# Mutating a nanobody against the toxin ParE4

The target was the toxin ParE4 from Brevundimonas.

Target sequence: MTRLRLSEDAEADLRLIFWQGLEMFGARQTETYISGLEDQLQQLLLFPDTGRLHTDIQPPVRVQPYGAHVIIYEHIDDIVAVLRIRSAREDWTASPLGSDWP

Starting nanobody, numbered sequentially along the chain: QVQLQESGGGLVQAGGSLRLSCAASGSIISSYVVGWYRQAPGKQRELVAHSFRIGVTAYADSVKGRFTISRDNAKNTVYLQMNSLKPEDTAVYYCNANRWTSGGKRDNYWGQGTQVTVSS

Computed backbone of the complex, before any changes:
């Protein structure tokens, strides 16, 4: 019954990850990485409270790492609302050696 | 085995519209990442529109605002609505469906293409 919703900003983040991945790593690596990211979003539907709650952010959000990114989301009622998908402080687009980007 | 069959291509005047269809058989496309690609003579094939499994869509800059990818899962079909067509949209258009299976294999299928020609 839990539903997944992405904000406009999170959708834009996903598109940026996709297009940058295609340019930097090619289709196969990008599709593998995105497939894993989508699998992680499905896992959050099953276990919405898995991401660590960060009360130092107002309003508080949950953060779930995936690869070179973090999924920033909230769980309210029966909705997992993804707010952003941000870099995990590594610049995978500029540093292939420091990236676990697939 | 998935088979993809494009249709809906043809000759259209600049400013016109076409709707491409990609009918899938052999498996349900709702579990696939789907996309539309195009290839003009002498050019590399390029991604035009992409649909993630979660329903988010992405477009090449050259077609944003003019093209729309959509799915009809009941008909097992993917569409590309093409509006405000320009001569530079002239190409063979291909649909693609891909996914990772539970066995760790990648299913990756292409249609044979449909020609779109936009006259000035």

All structures and outcomes here were computed rather than measured, so real binding may differ.

## CDR2 and its CDR3 neighbours

The R53F/N98F mutant was predicted to bind far less avidly than the starting nanobody, the first baseline. In CDR2, R53 had formed salt bridges with target E38 and D39 and a hydrogen bond to the backbone of target S35, while N98 in CDR3 only grazed target E31. The mutant could not be placed reliably. Phenylalanine cannot replace those polar side-chain bonds, though either mutation could have contributed.

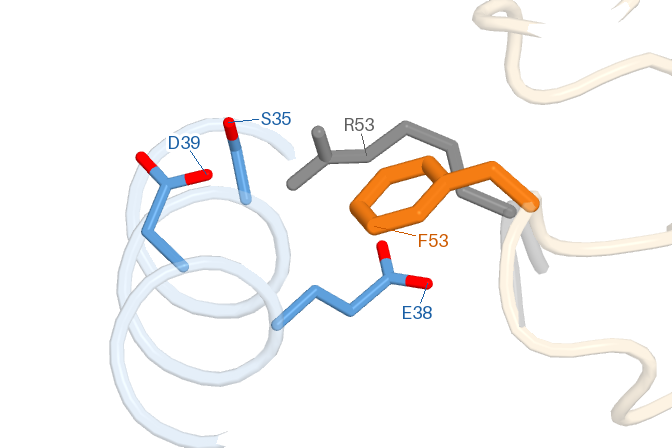
R53F laid onto the baseline's pose near target S35, E38 and D39, with the old side chain gray, the new one orange and target residues blue. The close-ups each come from a single predicted structure, whose polar contacts are dashed; the text follows the consensus of the predictions, so the two can differ.

When F52A and R106N were introduced, the modelled complex was much weaker. F52 in CDR2 had rested against target L14, F18, I34 and E38, a largely hydrophobic patch, and R106 in CDR3 had paired with target E31. No dependable binding mode emerged, and the cost of losing the ring could not be separated from that of losing the charge.

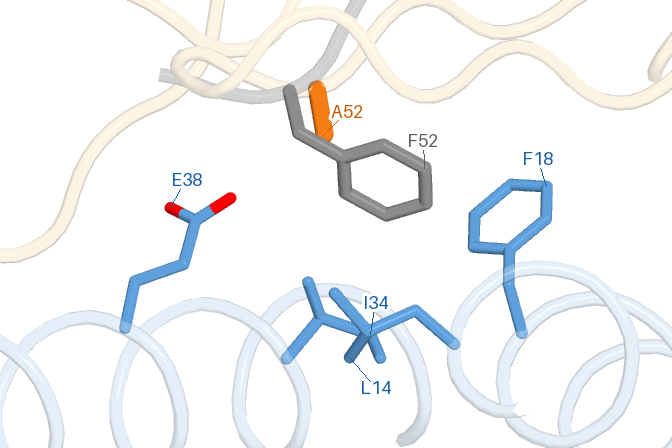
F52A beside target L14, F18, I34 and E38.

A58V likely made the nanobody a far looser binder. This CDR2 alanine had sat against target R15, and the mutant's position on the toxin was uncertain. A branched side chain may have been too bulky so near the target helix.

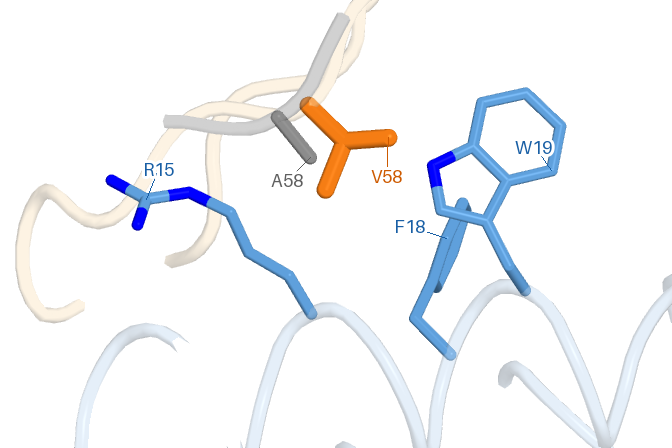
A58V beside target R15, F18 and W19.

The H50V mutant was expected to bind more avidly and became the baseline. Both residues at this CDR2 position touched target F18, but the nonpolar valine plausibly suited that ring better. In CDR3, W100 also gained contacts with target R28 and E31, so part of the benefit may have been indirect.

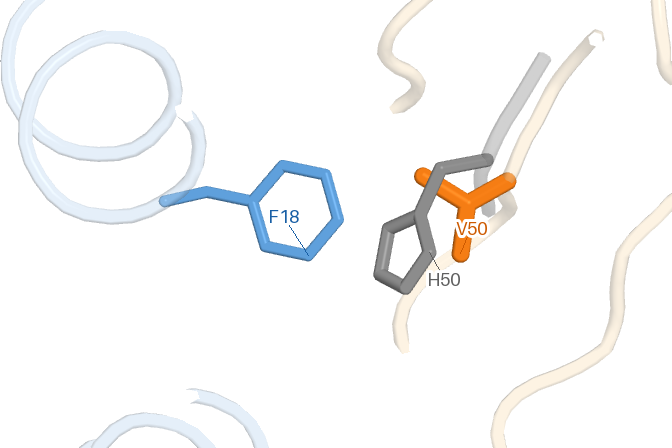
H50V beside target F18.

## Along CDR2

With R53V introduced, the computed complex was much weaker. The baseline's arginine had hydrogen-bonded to both the backbone and side chain of target S35 while bridging to target E38 and D39. Valine has neither the reach nor the charge for this, and the mutant found no convincing placement.

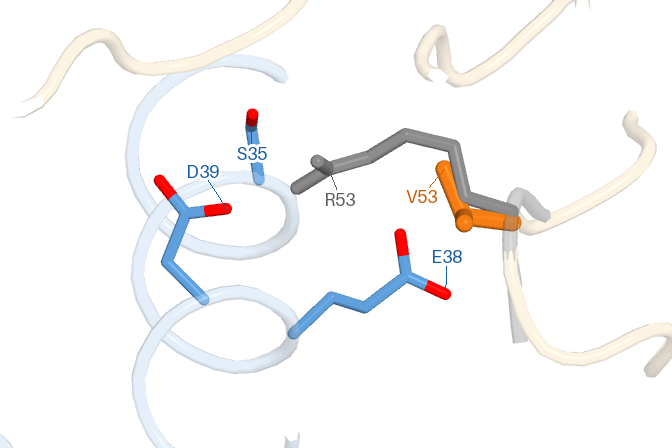
R53V near target S35, E38 and D39.

R53T likely gave a far looser binder too, again with no trustworthy geometry. Threonine offers a hydroxyl, but a short, neutral side chain was apparently no substitute for arginine beside the target's acidic E38 and D39.

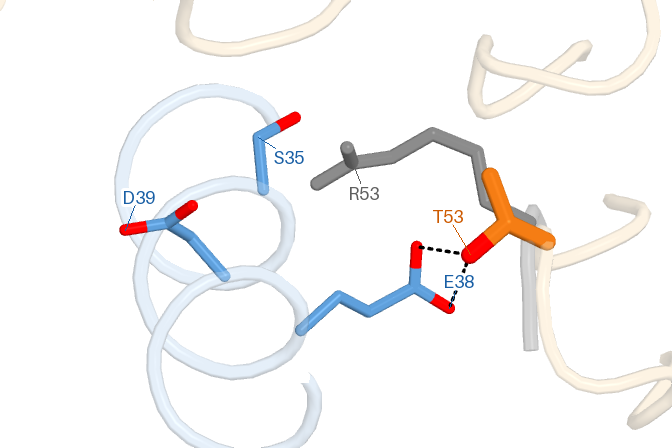
R53T near target S35, E38 and D39.

The A58P mutant was predicted to bind far less avidly. In this baseline A58 lay against target W19, whereas the mutant's contacts could not be established. Proline restricts the backbone and removes its amide hydrogen, which may have distorted this stretch, or its ring may simply have lacked room.

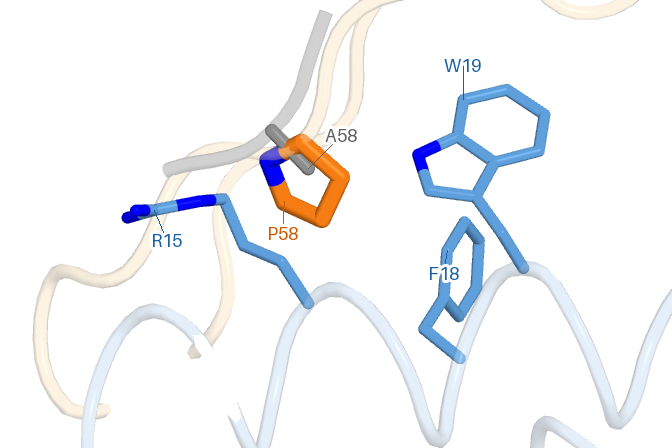
A58P beside target R15, F18 and W19.

When Y59E was introduced, the modelled complex was tighter, and the mutation joined H50V in the baseline. Tyrosine and glutamate alike only brushed target W19 from the end of CDR2, and binder W100 lost its contact with target E31. The contacts did not explain the gain.

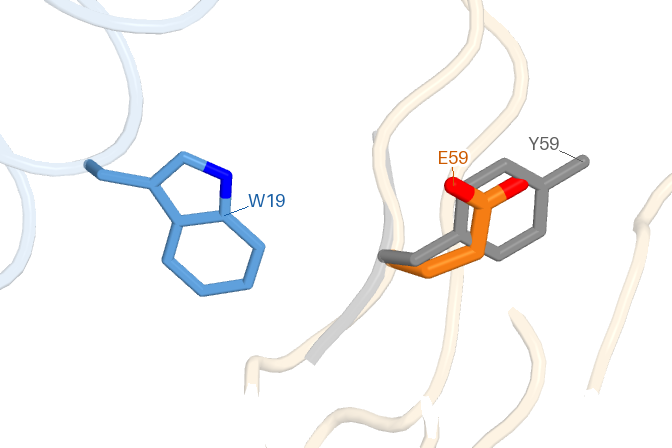
Y59E near target W19.

I54S likely loosened binding greatly. I54 had nestled against L4 and L6 on a target strand and against target E38, which its backbone also hydrogen-bonded. The mutant had no reliable fit, probably because a small, polar serine could not cover the two leucines.

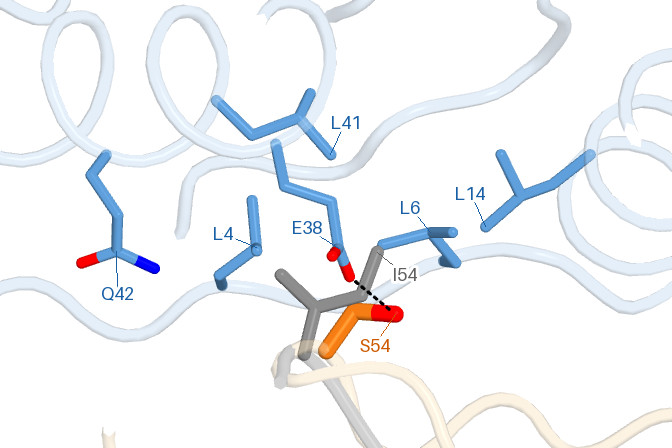
I54S among target L4, L6, L14, E38, L41 and Q42.

The V50W/F52H mutant was expected to bind far less avidly. V50 and F52 had shared target F18, with F52 also reaching target L14 and I34, and the mutant's arrangement was unresolved. Tryptophan may have crowded this hydrophobic patch, histidine may have been too polar for it, or both.

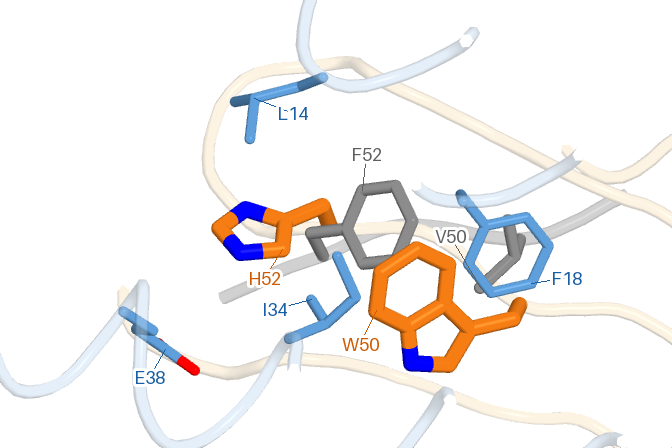
V50W and F52H beside target L14, F18, I34 and E38.

With R53K, the predicted complex was much weaker. Lysine kept the salt bridge to target D39, along with the packing and backbone hydrogen bond to target E38, but lost the E38 salt bridge and the bond to target S35. Binder I54 also lost target L4, although framework A60 gained target W19. Positive charge alone seemed insufficient, perhaps because arginine's broad guanidinium group can engage several partners more readily than a single amine.

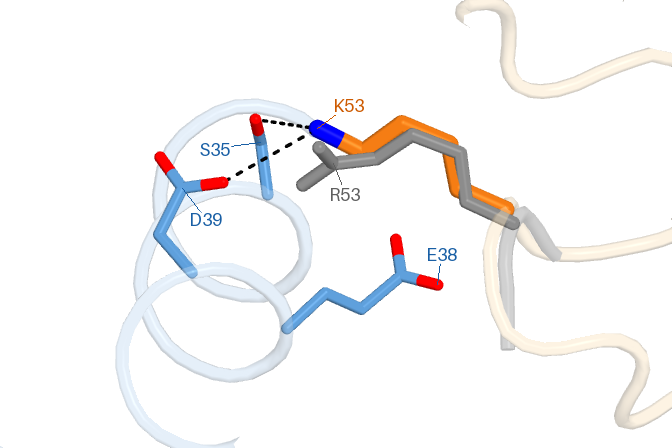
R53K near target S35, E38 and D39.

V50F with R53Y likely made a far looser binder, and no credible complex emerged. One ring replaced the compact valine against target F18, while the other removed the charge facing target E38 and D39. The other R53 mutants suggested that losing arginine could suffice, leaving the effect of V50F unknown.

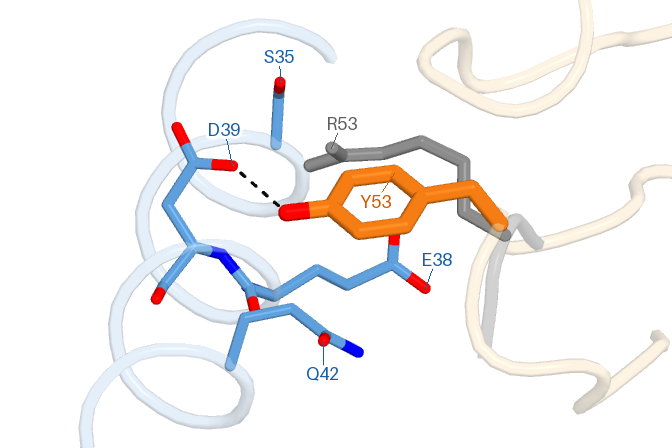
R53Y near target S35, E38, D39 and Q42.

## CDR1 and the adjoining CDR2 surface

The V33M mutant was predicted to bind more avidly and was carried into the baseline. In CDR1, valine had scarcely reached target E38, whereas methionine lay against target E31 and I34. Its longer, flexible side chain probably extended the packing around I34, which binder F52 already touched.

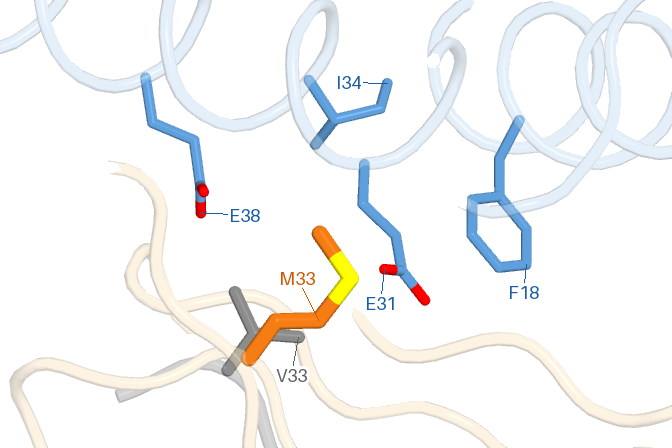
V33M among target F18, E31, I34 and E38.

When V56R was introduced, the computed complex was much weaker. In CDR2, valine had fitted against target E11, L14 and R15. Arginine formed a salt bridge with E11 and touched target L6, but gave up L14 and R15. Binder I54 also lost target L6, and binder T57 lost its backbone hydrogen bond to target R15. The new charge pair apparently could not repay the disruption around it.

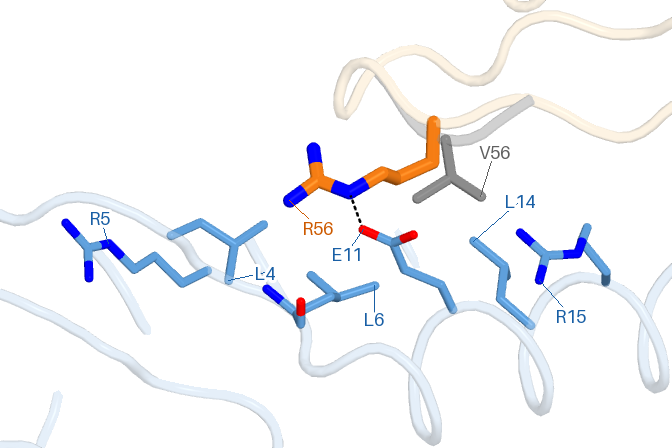
V56R among target L4, R5, L6, E11, L14 and R15.

A58L with N98D likely made the nanobody a far looser binder. Leucine kept alanine's contacts with target R15 and W19 and added target F18. Aspartate still touched target E31, as asparagine had, but brought like charges together, and binder M33 lost its contact with E31. Repulsion was a plausible cause, though the earlier results at position 58 kept leucine under suspicion.

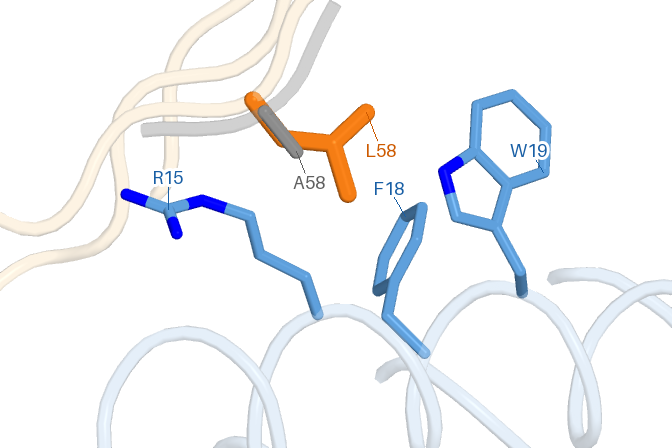
A58L beside target R15, F18 and W19.

The R53G mutant was expected to bind less avidly. Glycine preserved the backbone hydrogen bond to target E38 but shed every side-chain interaction with target S35, E38 and D39. This again pointed to the value of arginine, although the contacts did not explain why the penalty was milder than lysine's against an earlier baseline.

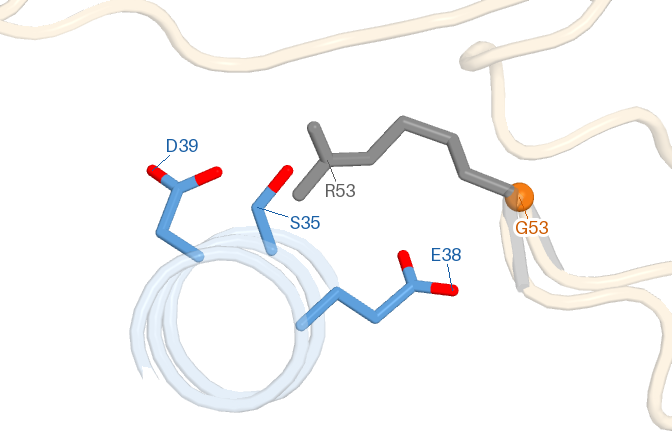
R53G near target S35, E38 and D39.

## CDR3 and the target helix around E31

When W100L and R106Y were introduced, the modelled complex was tighter, and both entered the baseline. W100 had spread across target R28, E31, T32 and S35, while leucine touched only T32. Y106 exchanged arginine's salt bridge with target E31 for a hydrogen bond and leaned on target R28. A neutral ring may have suited these opposite charges better than arginine did, but neither mutation was tested alone.

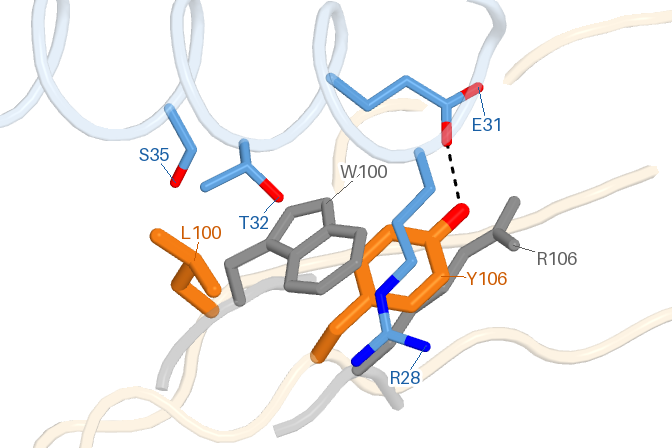
W100L and R106Y beside target R28, E31, T32 and S35.

N98R with L100P likely made a looser binder than that baseline. Arginine turned asparagine's hydrogen bond with target E31 into a salt bridge, proline touched target S35 as well as T32, and binder Y106 added packing against E31. These contacts did not account for the decline. Strain from proline or the cost of confining a long, charged side chain could have played a part.

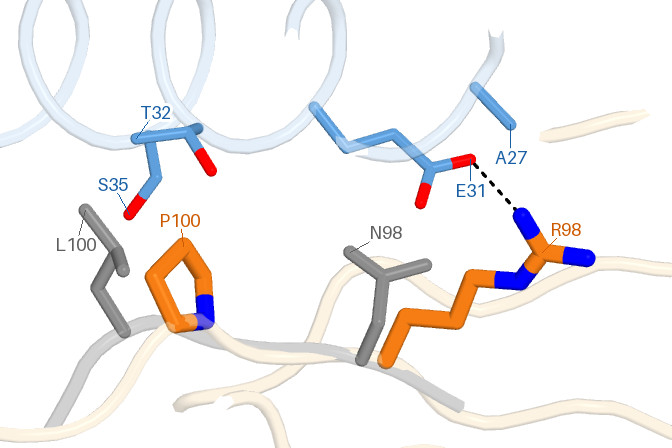
N98R and L100P beside target A27, E31, T32 and S35.

## The whole interface

The best design carried V33M, H50V, Y59E, W100L and R106Y. It was predicted to bind far better than the starting nanobody, with a confidently modelled interface.

Final sequence: QVQLQESGGGLVQAGGSLRLSCAASGSIISSYMVGWYRQAPGKQRELVAVSFRIGVTAEADSVKGRFTISRDNAKNTVYLQMNSLKPEDTAVYYCNANRLTSGGKYDNYWGQGTQVTVSS

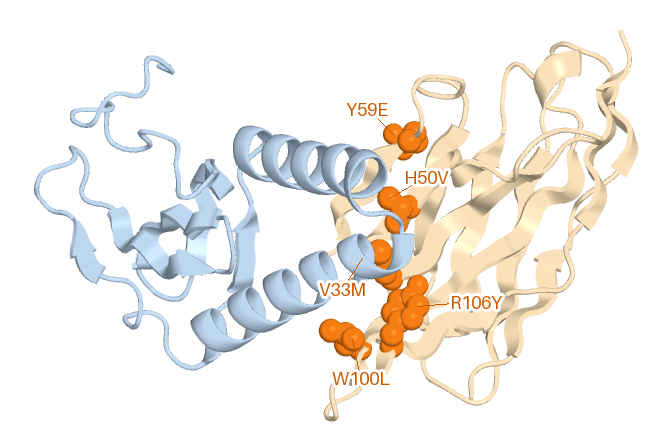
The final complex, with the target pale blue, the binder pale orange and side chains that differ from the start as orange spheres.

The predictions favored an interface built around CDR2. Arginine at 53, facing target S35, E38 and D39, outperformed every replacement tried, including lysine. Around it they favored hydrophobic side chains: a compact V50 on target F18, F52 across target L14, F18 and I34, I54 on target L4 and L6, and V56 against target L14 and R15. A small alanine did best at 58, beside target R15 and W19. Framework L47 also covered target F18 and W19 but was never varied.

Beyond that core, the predictions favored methionine at 33 reaching target I34, neutral hydrogen-bonding N98 and Y106 at target E31, and L100 in combination with Y106. Glutamate at 59 helped for no evident structural reason. They argued against making the hydrophobic core polar, enlarging position 58 or pursuing a salt bridge at the expense of existing packing. On the less certain evidence of paired mutations, they also disfavored large aromatics at 50 and an acidic side chain beside target E31.